# Mutating a nanobody against holo-ACP synthase

The target is holo-ACP synthase from Neisseriaceae.

Target sequence: MIYGIGTDLVRIDRIAKMCKSYGGNAVAKKILSRVEALEWPSATNPVTFLAKRFAAKEAFAKAVHTGLRSPVTLRHIGIGHNALGRPEFILEKPLAQWIEEKNIGSIHLSLSDEDNHIIAFVVAEYAK

Starting nanobody, numbered sequentially along the chain rather than by an antibody scheme: QVQLQESGGGLVQAGGSLRLSCAASGITISRRTMAWYRQTPGKQRERIAIIANDDFTEYVDSVKGRFTISRDDAKNTMYLQMNSLIPEDTAVYYCNLLAKRHNISVPFWGRGTQVTVSS

The two are predicted to dock like this:
């Protein structure tokens, strides 16, 4: 059973402009979780790396019905990848506890990009 | 309650070796993704070695060939064998474990152990 869904559309050049204005590391510090910050230095396309994660976290926040409000924060929502290369969420403990308290089980993420845009789509399921 | 405890850090001369241990309690480490991270002052914490749920291992280039991650399921302990140490290896070393619920991972961290490599 679906708990919620969320989508977000992000222009890549919006993130590029932020990186030019504030520096890529400063933007990364703002957007990325602790786990993602560890991957950031090896990103082959830094602007797209940030744009994808920002879109995914906005979509996540919509799917769980809170927007970006504690404990649903940019720093608590991480994106990793499974063995098949599919994106999966890595959630910091306060958010993971909150997710469990809401009886939320699996949370699915799909990303697509074309030209200057990233779209993120998140589906959150009830645990049972 | 899940807890990770690092040990085996200390002061060592360049070219020396250390073996770090990460003892887990409150969770079994078998078939779970675990990693070693390190952090120097003023820098972001860096993942240097990972052991996946199927025991596949990977290393960053700066430690490849010098460091070996392993685990002993019977002792519920992960290890990092650190050989040919250089001053650039000086850092606080952290143990990390990913606990999976449904398709979501939750990271757990140890408190860290200091490694200091003198020239």
């Amino acid at each position: 059973m679906i708990y919620g869904i969320g989508t977000d559309l992000v222009r890549i050049d919006r993130i590029a402009k932020m990186c030019k204005s504030y520096g890529g590391n400063a933007v990364a510090k703002k957007i990325l979780s602790r786990v993602e910050a560890l991957e950031w230095p090896s990103a082959t396309n830094p602007v797209t790396f940030l744009a994808k994660r920002f879109a995914a976290k906005e979509a996540f926040a919509k799917a769980v019905h809170t927007g970006l409000r504690s404990p649903v924060t940019l720093r608590h929502i991480g994106i990793g990848h499974n063995a098949l290369g599919r994106p999966e969420f890595i959630l910091e403990k306060p958010l993971a506890q909150w997710i469990e308290e809401k009886n939320i089980g699996s949370i699915h993420l799909s990303l697509s990009d074309e030209d200057n845009h990233i779209i993120a789509f998140v589906v959150a399921e009830y645990a049972k | 309650q899940v807890q990770l405890q690092e040990s085996g850090g200390g002061l060592v001369q360049a070219g020396g070796s250390l073996r770090l241990s990460c003892a887990a309690s409150g969770i079994t480490i078998s078939r779970r993704t675990m990693a070693w991270y390190r952090q120097t002052p003023g820098k972001q914490r860096e993942r240097i070695a990972i052991i996946a749920n199927d025991d596949f291992t990977e290393y960053v280039d700066s430690v490849k060939g010098r460091f070996t991650i392993s685990r002993d399921d019977a002792k519920n302990t992960m290890y990092l064998q650190m050989n040919s140490l250089i001053p650039e290896d000086t850092a606080v070393y952290y143990c990390n474990l990913l606990a999976k619920r449904h398709n979501i991972s939750v990271p757990f961290w140890g408190r860290g152990t200091q490694v200091t490599v003198s020239s």

Everything said here about structures and binding comes from computational prediction, not measurement.

## Candidate 1: L98F and I104L

With L98F and I104L in the nanobody's CDR3 loop, the modelled interface deteriorates sharply. Originally, L98 only grazes target I90, while I104 rests against target L91 and I107. The mutant has no reliable placement on the target. Both replacements are hydrophobic, so shape may be the problem, though either could be responsible.

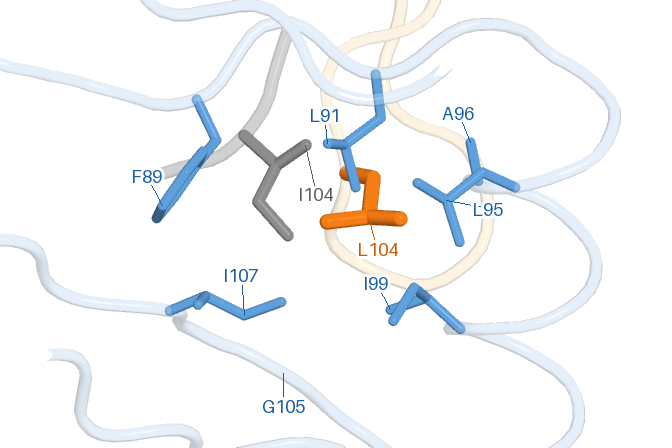
I104L overlaid on the earlier pose near target F89, L91 and I107, with the old side chain gray, the new one orange and target residues blue. Only one of the repeated predictions is pictured each time, with dashes for its possible hydrogen bonds; some don't hold up in repeat predictions, and the text doesn't count them.

## Candidate 2: I104E

I104E alone is expected to make a much weaker binder. The isoleucine's contacts with target L91 and I107 give way to an uncertain pose. Those target side chains are nonpolar, and pressing a carboxylate against them probably costs it water without supplying a partner in return.

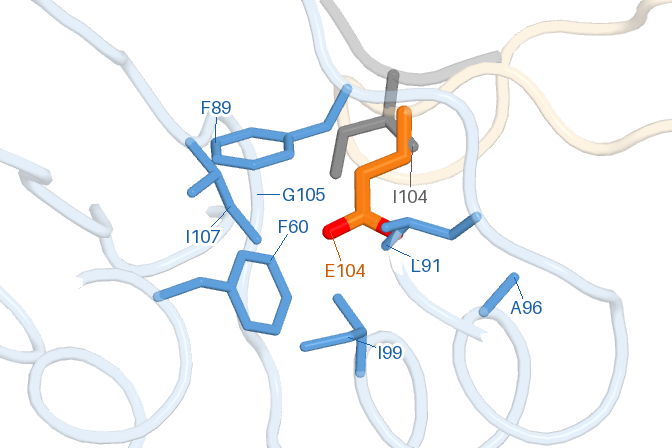
I104E overlaid on the earlier pose, with target F89, L91 and I107.

## Candidate 3: N103F and S105Y

This candidate carries N103F and S105Y, and its modelled interface deteriorates badly. Nanobody N103 normally touches target S106 and hydrogen-bonds to the backbone of target I107. Nanobody S105 lies against target I90 and pairs its backbone with target F89 and L91, as neighbouring β-strands do. Two aromatic rings may crowd this close fit, and no dependable pose emerges.

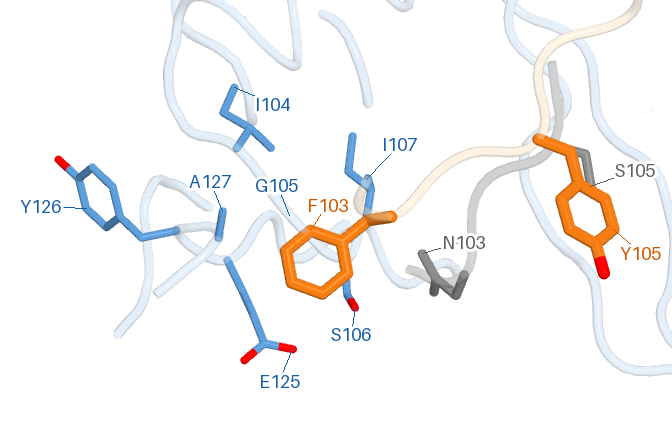
N103F and S105Y overlaid on the earlier pose, with target G105, S106 and I107.

## Candidate 4: R101D and I104Y

Combining R101D with I104Y leaves the modelled interface about as good as before. The tyrosine keeps target L91 and I107 and also reaches F89 and I99, and nanobody N103 now leans on target I107.

There are losses too. Nanobody R101 lay against target E100, whereas aspartate finds no lasting partner. Nanobody H102 also leaves target A127, and nanobody S105 leaves target I90. Gains and losses may cancel, and the starting sequence remains the working design.

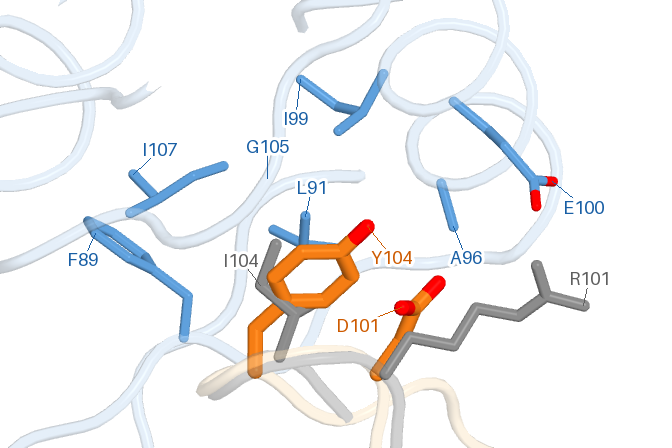
R101D and I104Y with target F89, L91, I99, E100 and I107.

## Candidate 5: N103Y

On its own, N103Y is expected to give a far weaker binder, and the prediction cannot settle on a pose. Asparagine offers a compact amide beside target S106, with a hydrogen bond to the target I107 backbone. Tyrosine probably cannot reproduce that geometry. Phenylalanine may have had the same difficulty in candidate 3.

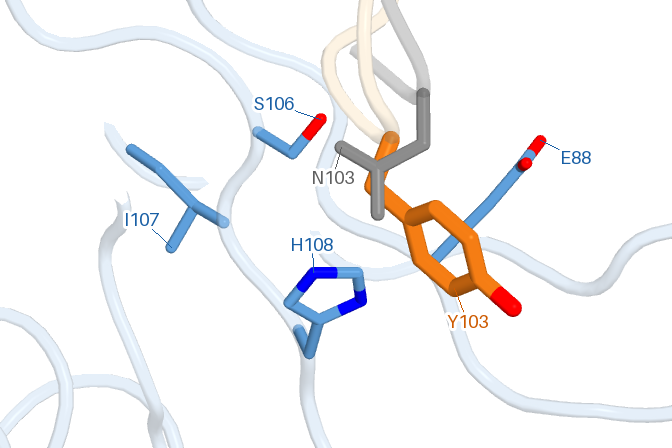
N103Y with target E88, S106, I107 and H108.

## Candidate 6: I104K and F108Y

The modelled interface deteriorates severely under I104K and F108Y, with no trustworthy pose. Lysine brings a charge where isoleucine met target L91 and I107, and tyrosine adds a hydroxyl to the ring that lay against target K93. The earlier glutamate result makes the charge a natural suspect, but this pair does not isolate it.

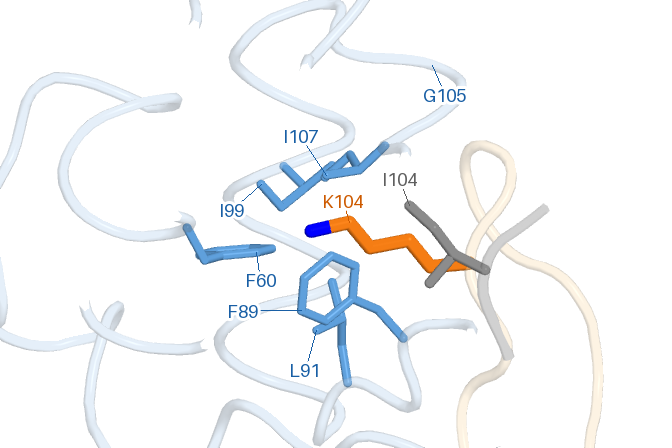
I104K overlaid on the earlier pose, with target F89, L91, I99 and I107.

## Candidate 7: I104N and S105M

Pairing I104N with S105M yields what is expected to be a much weaker binder, with no clear docking position. Asparagine is a polar substitute for the isoleucine against target L91 and I107. Methionine is much longer than the serine beside the target's F89–L91 strand. Lost hydrophobic contact, crowding or both could explain the result.

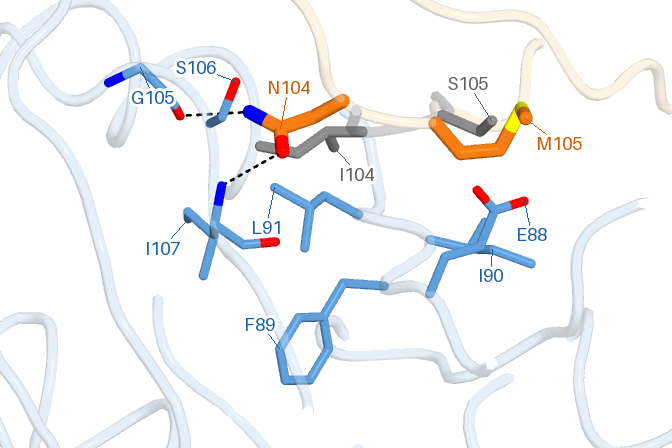
I104N and S105M with target F89, I90, L91 and I107.

## Candidate 8: L98T and I104L

Here L98T accompanies I104L, and the modelled interface deteriorates steeply. Neither the light touch on target I90 nor the contacts with target L91 and I107 can be placed reliably. Candidate 1 shares I104L, hinting that leucine's different branching fits poorly. Both candidates also remove nanobody L98, however, which may matter more than its slight contact suggests.

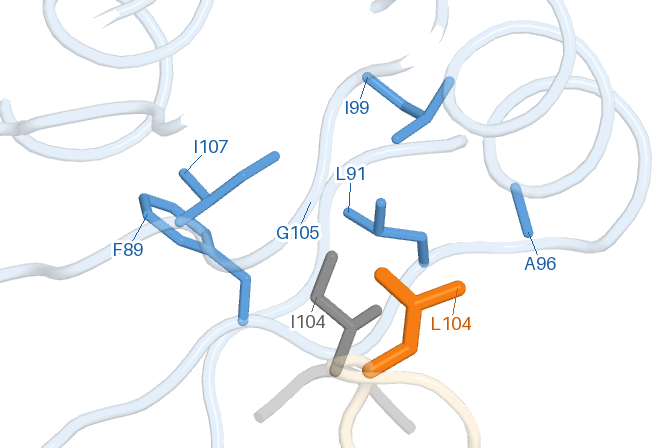
I104L with target F89, L91, I99 and I107.

## Candidate 9: R101L and I104P

A nanobody with R101L and I104P is expected to be a far weaker binder, and its pose is unresolved. Leucine replaces the arginine beside target E100. Proline offers less reach toward target L91 and I107 and constrains the backbone just before the strand pairing at nanobody S105, a plausible but untested cause.

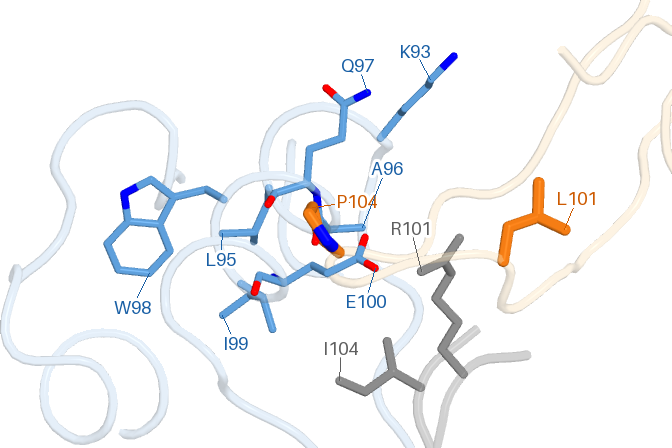
R101L and I104P overlaid on the earlier pose, with target A96, I99 and E100.

## Candidate 10: S105T and V106P

After S105T and V106P, the modelled interface deteriorates greatly and no convincing pose remains. The original serine pairs with target F89 and L91, and the valine touches A96 on a target helix. Threonine adds a branch, while proline removes a backbone NH and tends to disrupt strands. Either might upset the pairing.

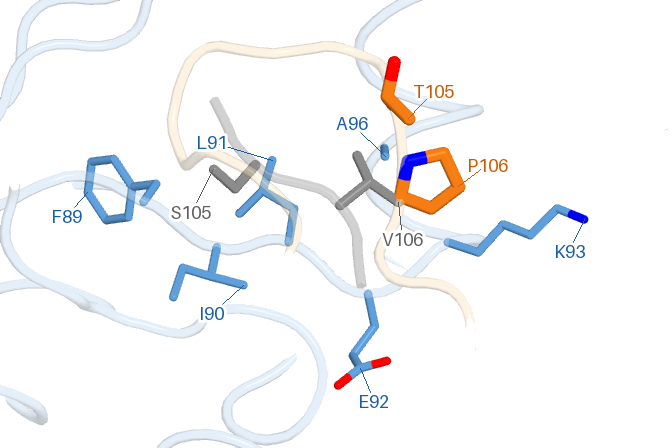
S105T and V106P overlaid on the earlier pose, with target F89, I90, L91 and A96.

## Candidate 11: R101I and I104Y

With R101I and I104Y, the modelled interface improves. As in candidate 4, tyrosine extends the isoleucine's contacts with target L91 and I107 to F89 and I99, apparently filling more of a hydrophobic patch between strands and helix. Nanobody H102 again loses target A127, and nanobody S105 loses target I90.

The new I101 gives up the arginine's contact with target E100 and gains no stable replacement. Yet this position is the only sequence difference from candidate 4, so isoleucine does better here than aspartate. Perhaps it avoids repulsion from target E100, though the contacts do not settle this. Both mutations enter the working design.

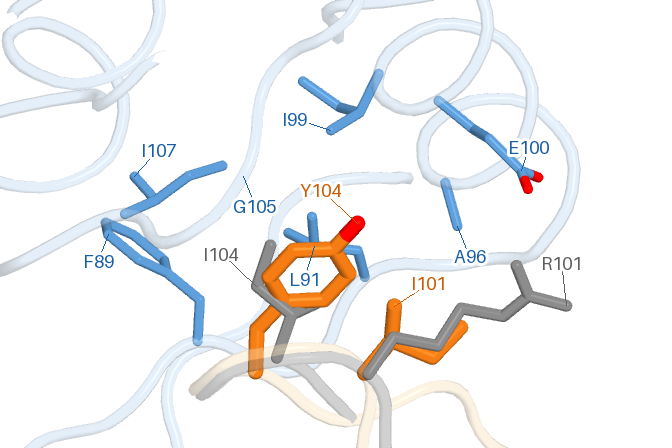
R101I and I104Y with target F89, L91, I99, E100 and I107.

## Candidate 12: S105G

Adding S105G to the new working design is expected to produce a weaker binder. Glycine retains the backbone hydrogen bonds to target F89 and L91, so the contacts do not explain the decline. Its greater flexibility may make the loop costlier to hold in a strand shape. Serine stays.

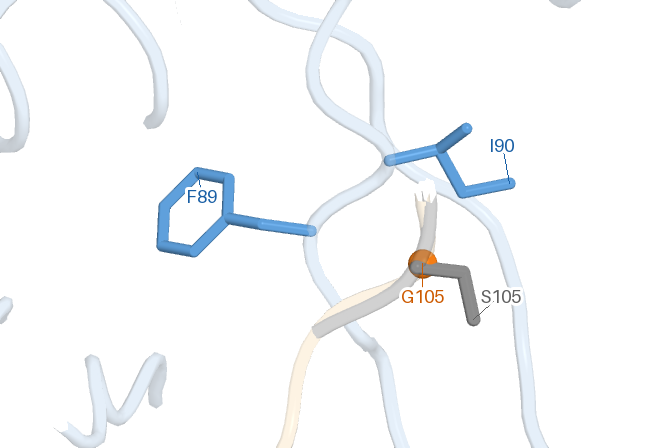
S105G with target F89 and I90.

## Candidate 13: Y104E

Y104E makes the modelled interface deteriorate drastically. The ring that spanned target F89, L91, I99 and I107 is gone, and the pose becomes uncertain. Glutamate has now fared badly here as a single mutation in two backgrounds, supporting the idea that this patch disfavors a negative charge.

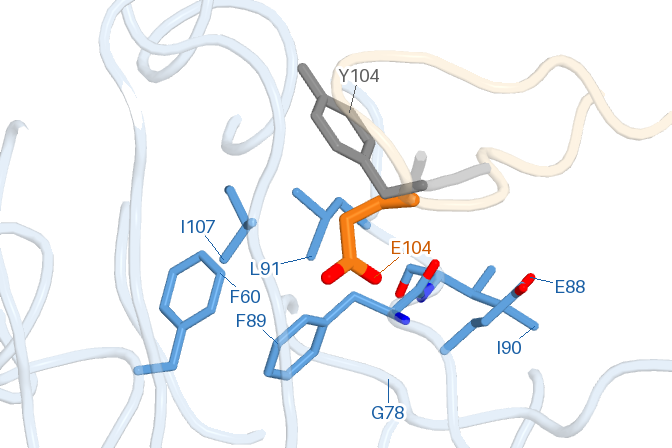
Y104E overlaid on the earlier pose, with target F89, L91 and I107.

## Candidate 14: P107G and F108Q

Together, P107G and F108Q are expected to make a much weaker binder, with no well-defined pose. The proline sat against target V35, I90 and E92, while the phenylalanine only brushes target K93 in the working design. Extra flexibility from glycine or the loss of the aromatic ring could unsettle this end of CDR3.

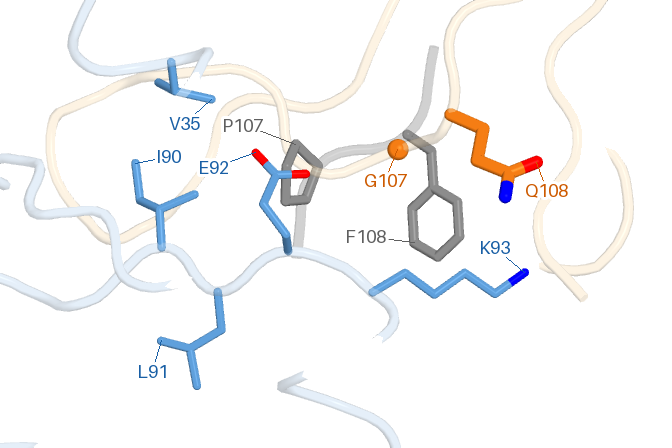
P107G and F108Q overlaid on the earlier pose, with target V35, I90, E92 and K93.

## Candidate 15: H102G and Y104F

When H102G is combined with Y104F, the modelled interface deteriorates sharply and the placement is unreliable. Glycine removes the side chain lying on target G105 and S106. Phenylalanine keeps a ring for target F89, L91, I99 and I107 but drops the hydroxyl. Since both change at once, this does not show that the hydroxyl is needed.

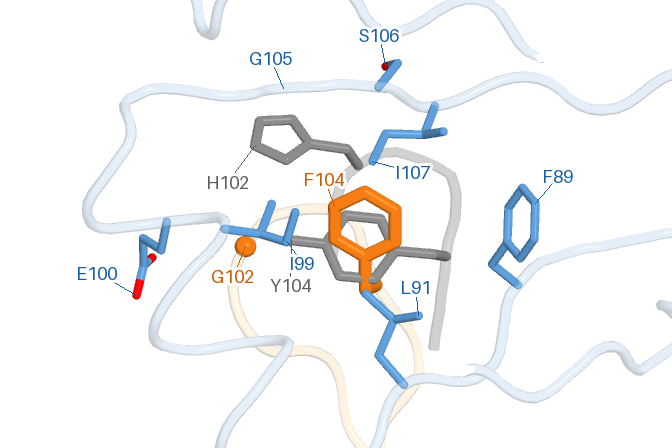
H102G and Y104F with target F89, L91, G105, S106 and I107.

## Candidate 16: H102P

The single mutation H102P is expected to leave a far weaker binder. Histidine's contact with target G105 and S106 gives way to an undetermined pose. Proline both removes the imidazole and restricts the backbone, so the histidine may matter for its contact, for the loop shape it allows, or for both.

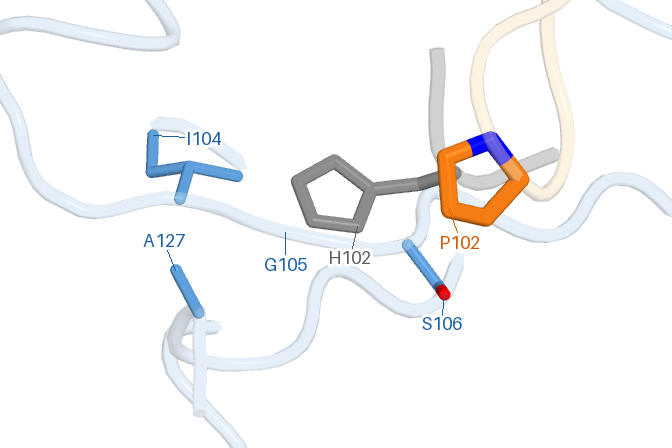
H102P with target G105, S106 and A127.

## Candidate 17: P107A

With P107A, the modelled interface improves greatly. Proline's contacts with target V35, I90 and E92 are exchanged for a backbone-to-backbone hydrogen bond with target L91. Alanine has the backbone NH that proline lacks, which probably lets it extend the strand pairing made by nanobody S105. Glycine has that NH too, but in candidate 14 it brought more flexibility and came with F108Q.

Other contacts shift as well. Nanobody N103 gains a hydrogen bond to target H108. In the nanobody framework, Y37 moves from target L38 to V35, and Q44 meets target K29. P107A joins the working design.

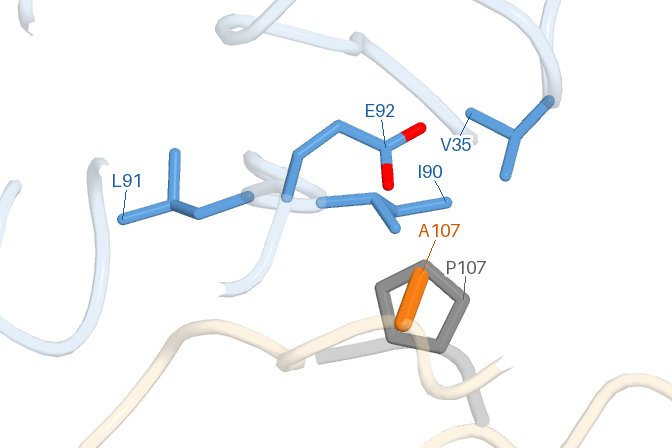
P107A with target V35, I90, L91 and E92.

## Candidate 18: Y104A and V106L

Introducing Y104A and V106L gives what is expected to be a much weaker binder, without a credible pose. Alanine is too short to cover target F89, L91, I99 and I107 as tyrosine does, and leucine adds bulk where valine met target A96. An emptied patch is a likely cause, though crowding may contribute. Neither mutation is kept.

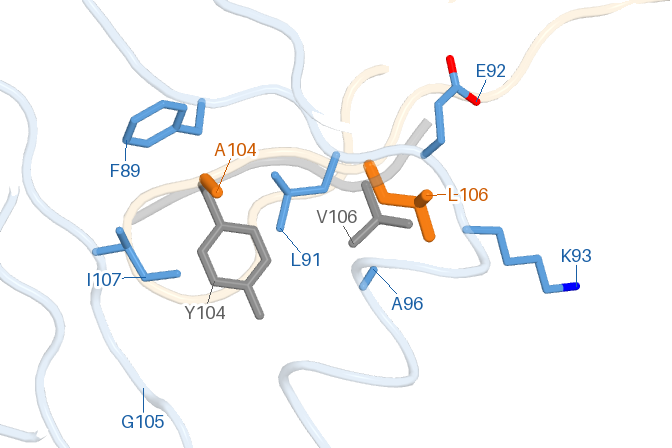
Y104A and V106L with target F89, L91, A96 and I107.

## The resulting design

The best design is candidate 17, carrying R101I, I104Y and P107A. It is expected to be a much stronger binder than the starting nanobody, and its interface is predicted with confidence.

Final sequence: QVQLQESGGGLVQAGGSLRLSCAASGITISRRTMAWYRQTPGKQRERIAIIANDDFTEYVDSVKGRFTISRDDAKNTMYLQMNSLIPEDTAVYYCNLLAKIHNYSVAFWGRGTQVTVSS

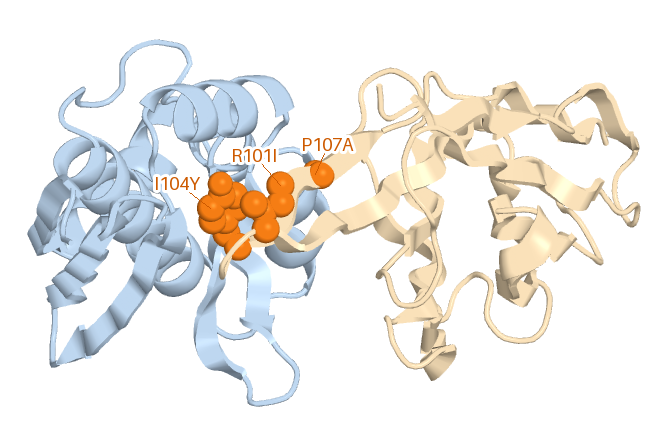
The whole final complex, with the target pale blue, the nanobody pale orange and side chains that differ from the start as orange spheres.

## What this target wants from a binder

The predictions favor a CDR3 that pairs with the target's F89–L91 strand through nanobody positions 105 and 107. Serine does better than glycine at 105, and alanine far better than proline at 107. Beside them, nanobody position 104 suits a large, mostly hydrophobic side chain covering target F89, L91, I99 and I107. Tyrosine serves in the best design, with isoleucine preferred over aspartate at nanobody position 101.

The models also favor keeping nanobody H102 against target G105 and S106, and the compact, polar N103 hydrogen-bonded to target I107 and H108. Further contacts, not tested individually, pair nanobody L98 with target I90, V106 with target A96 and F108 with target K93. Nanobody K100 forms a salt bridge with target E88. From the framework, W109 lies against target R34 and V35 and hydrogen-bonds to target E92, while nanobody R45 remains close to the like-charged target R34.

The clearest things to avoid in the nanobody, according to single-mutation predictions, are glutamate at 104, tyrosine at 103, proline at 102 or 107, and glycine at 105. Paired mutations also suggest caution with other charged or small residues at 104 and bulky ones at 105.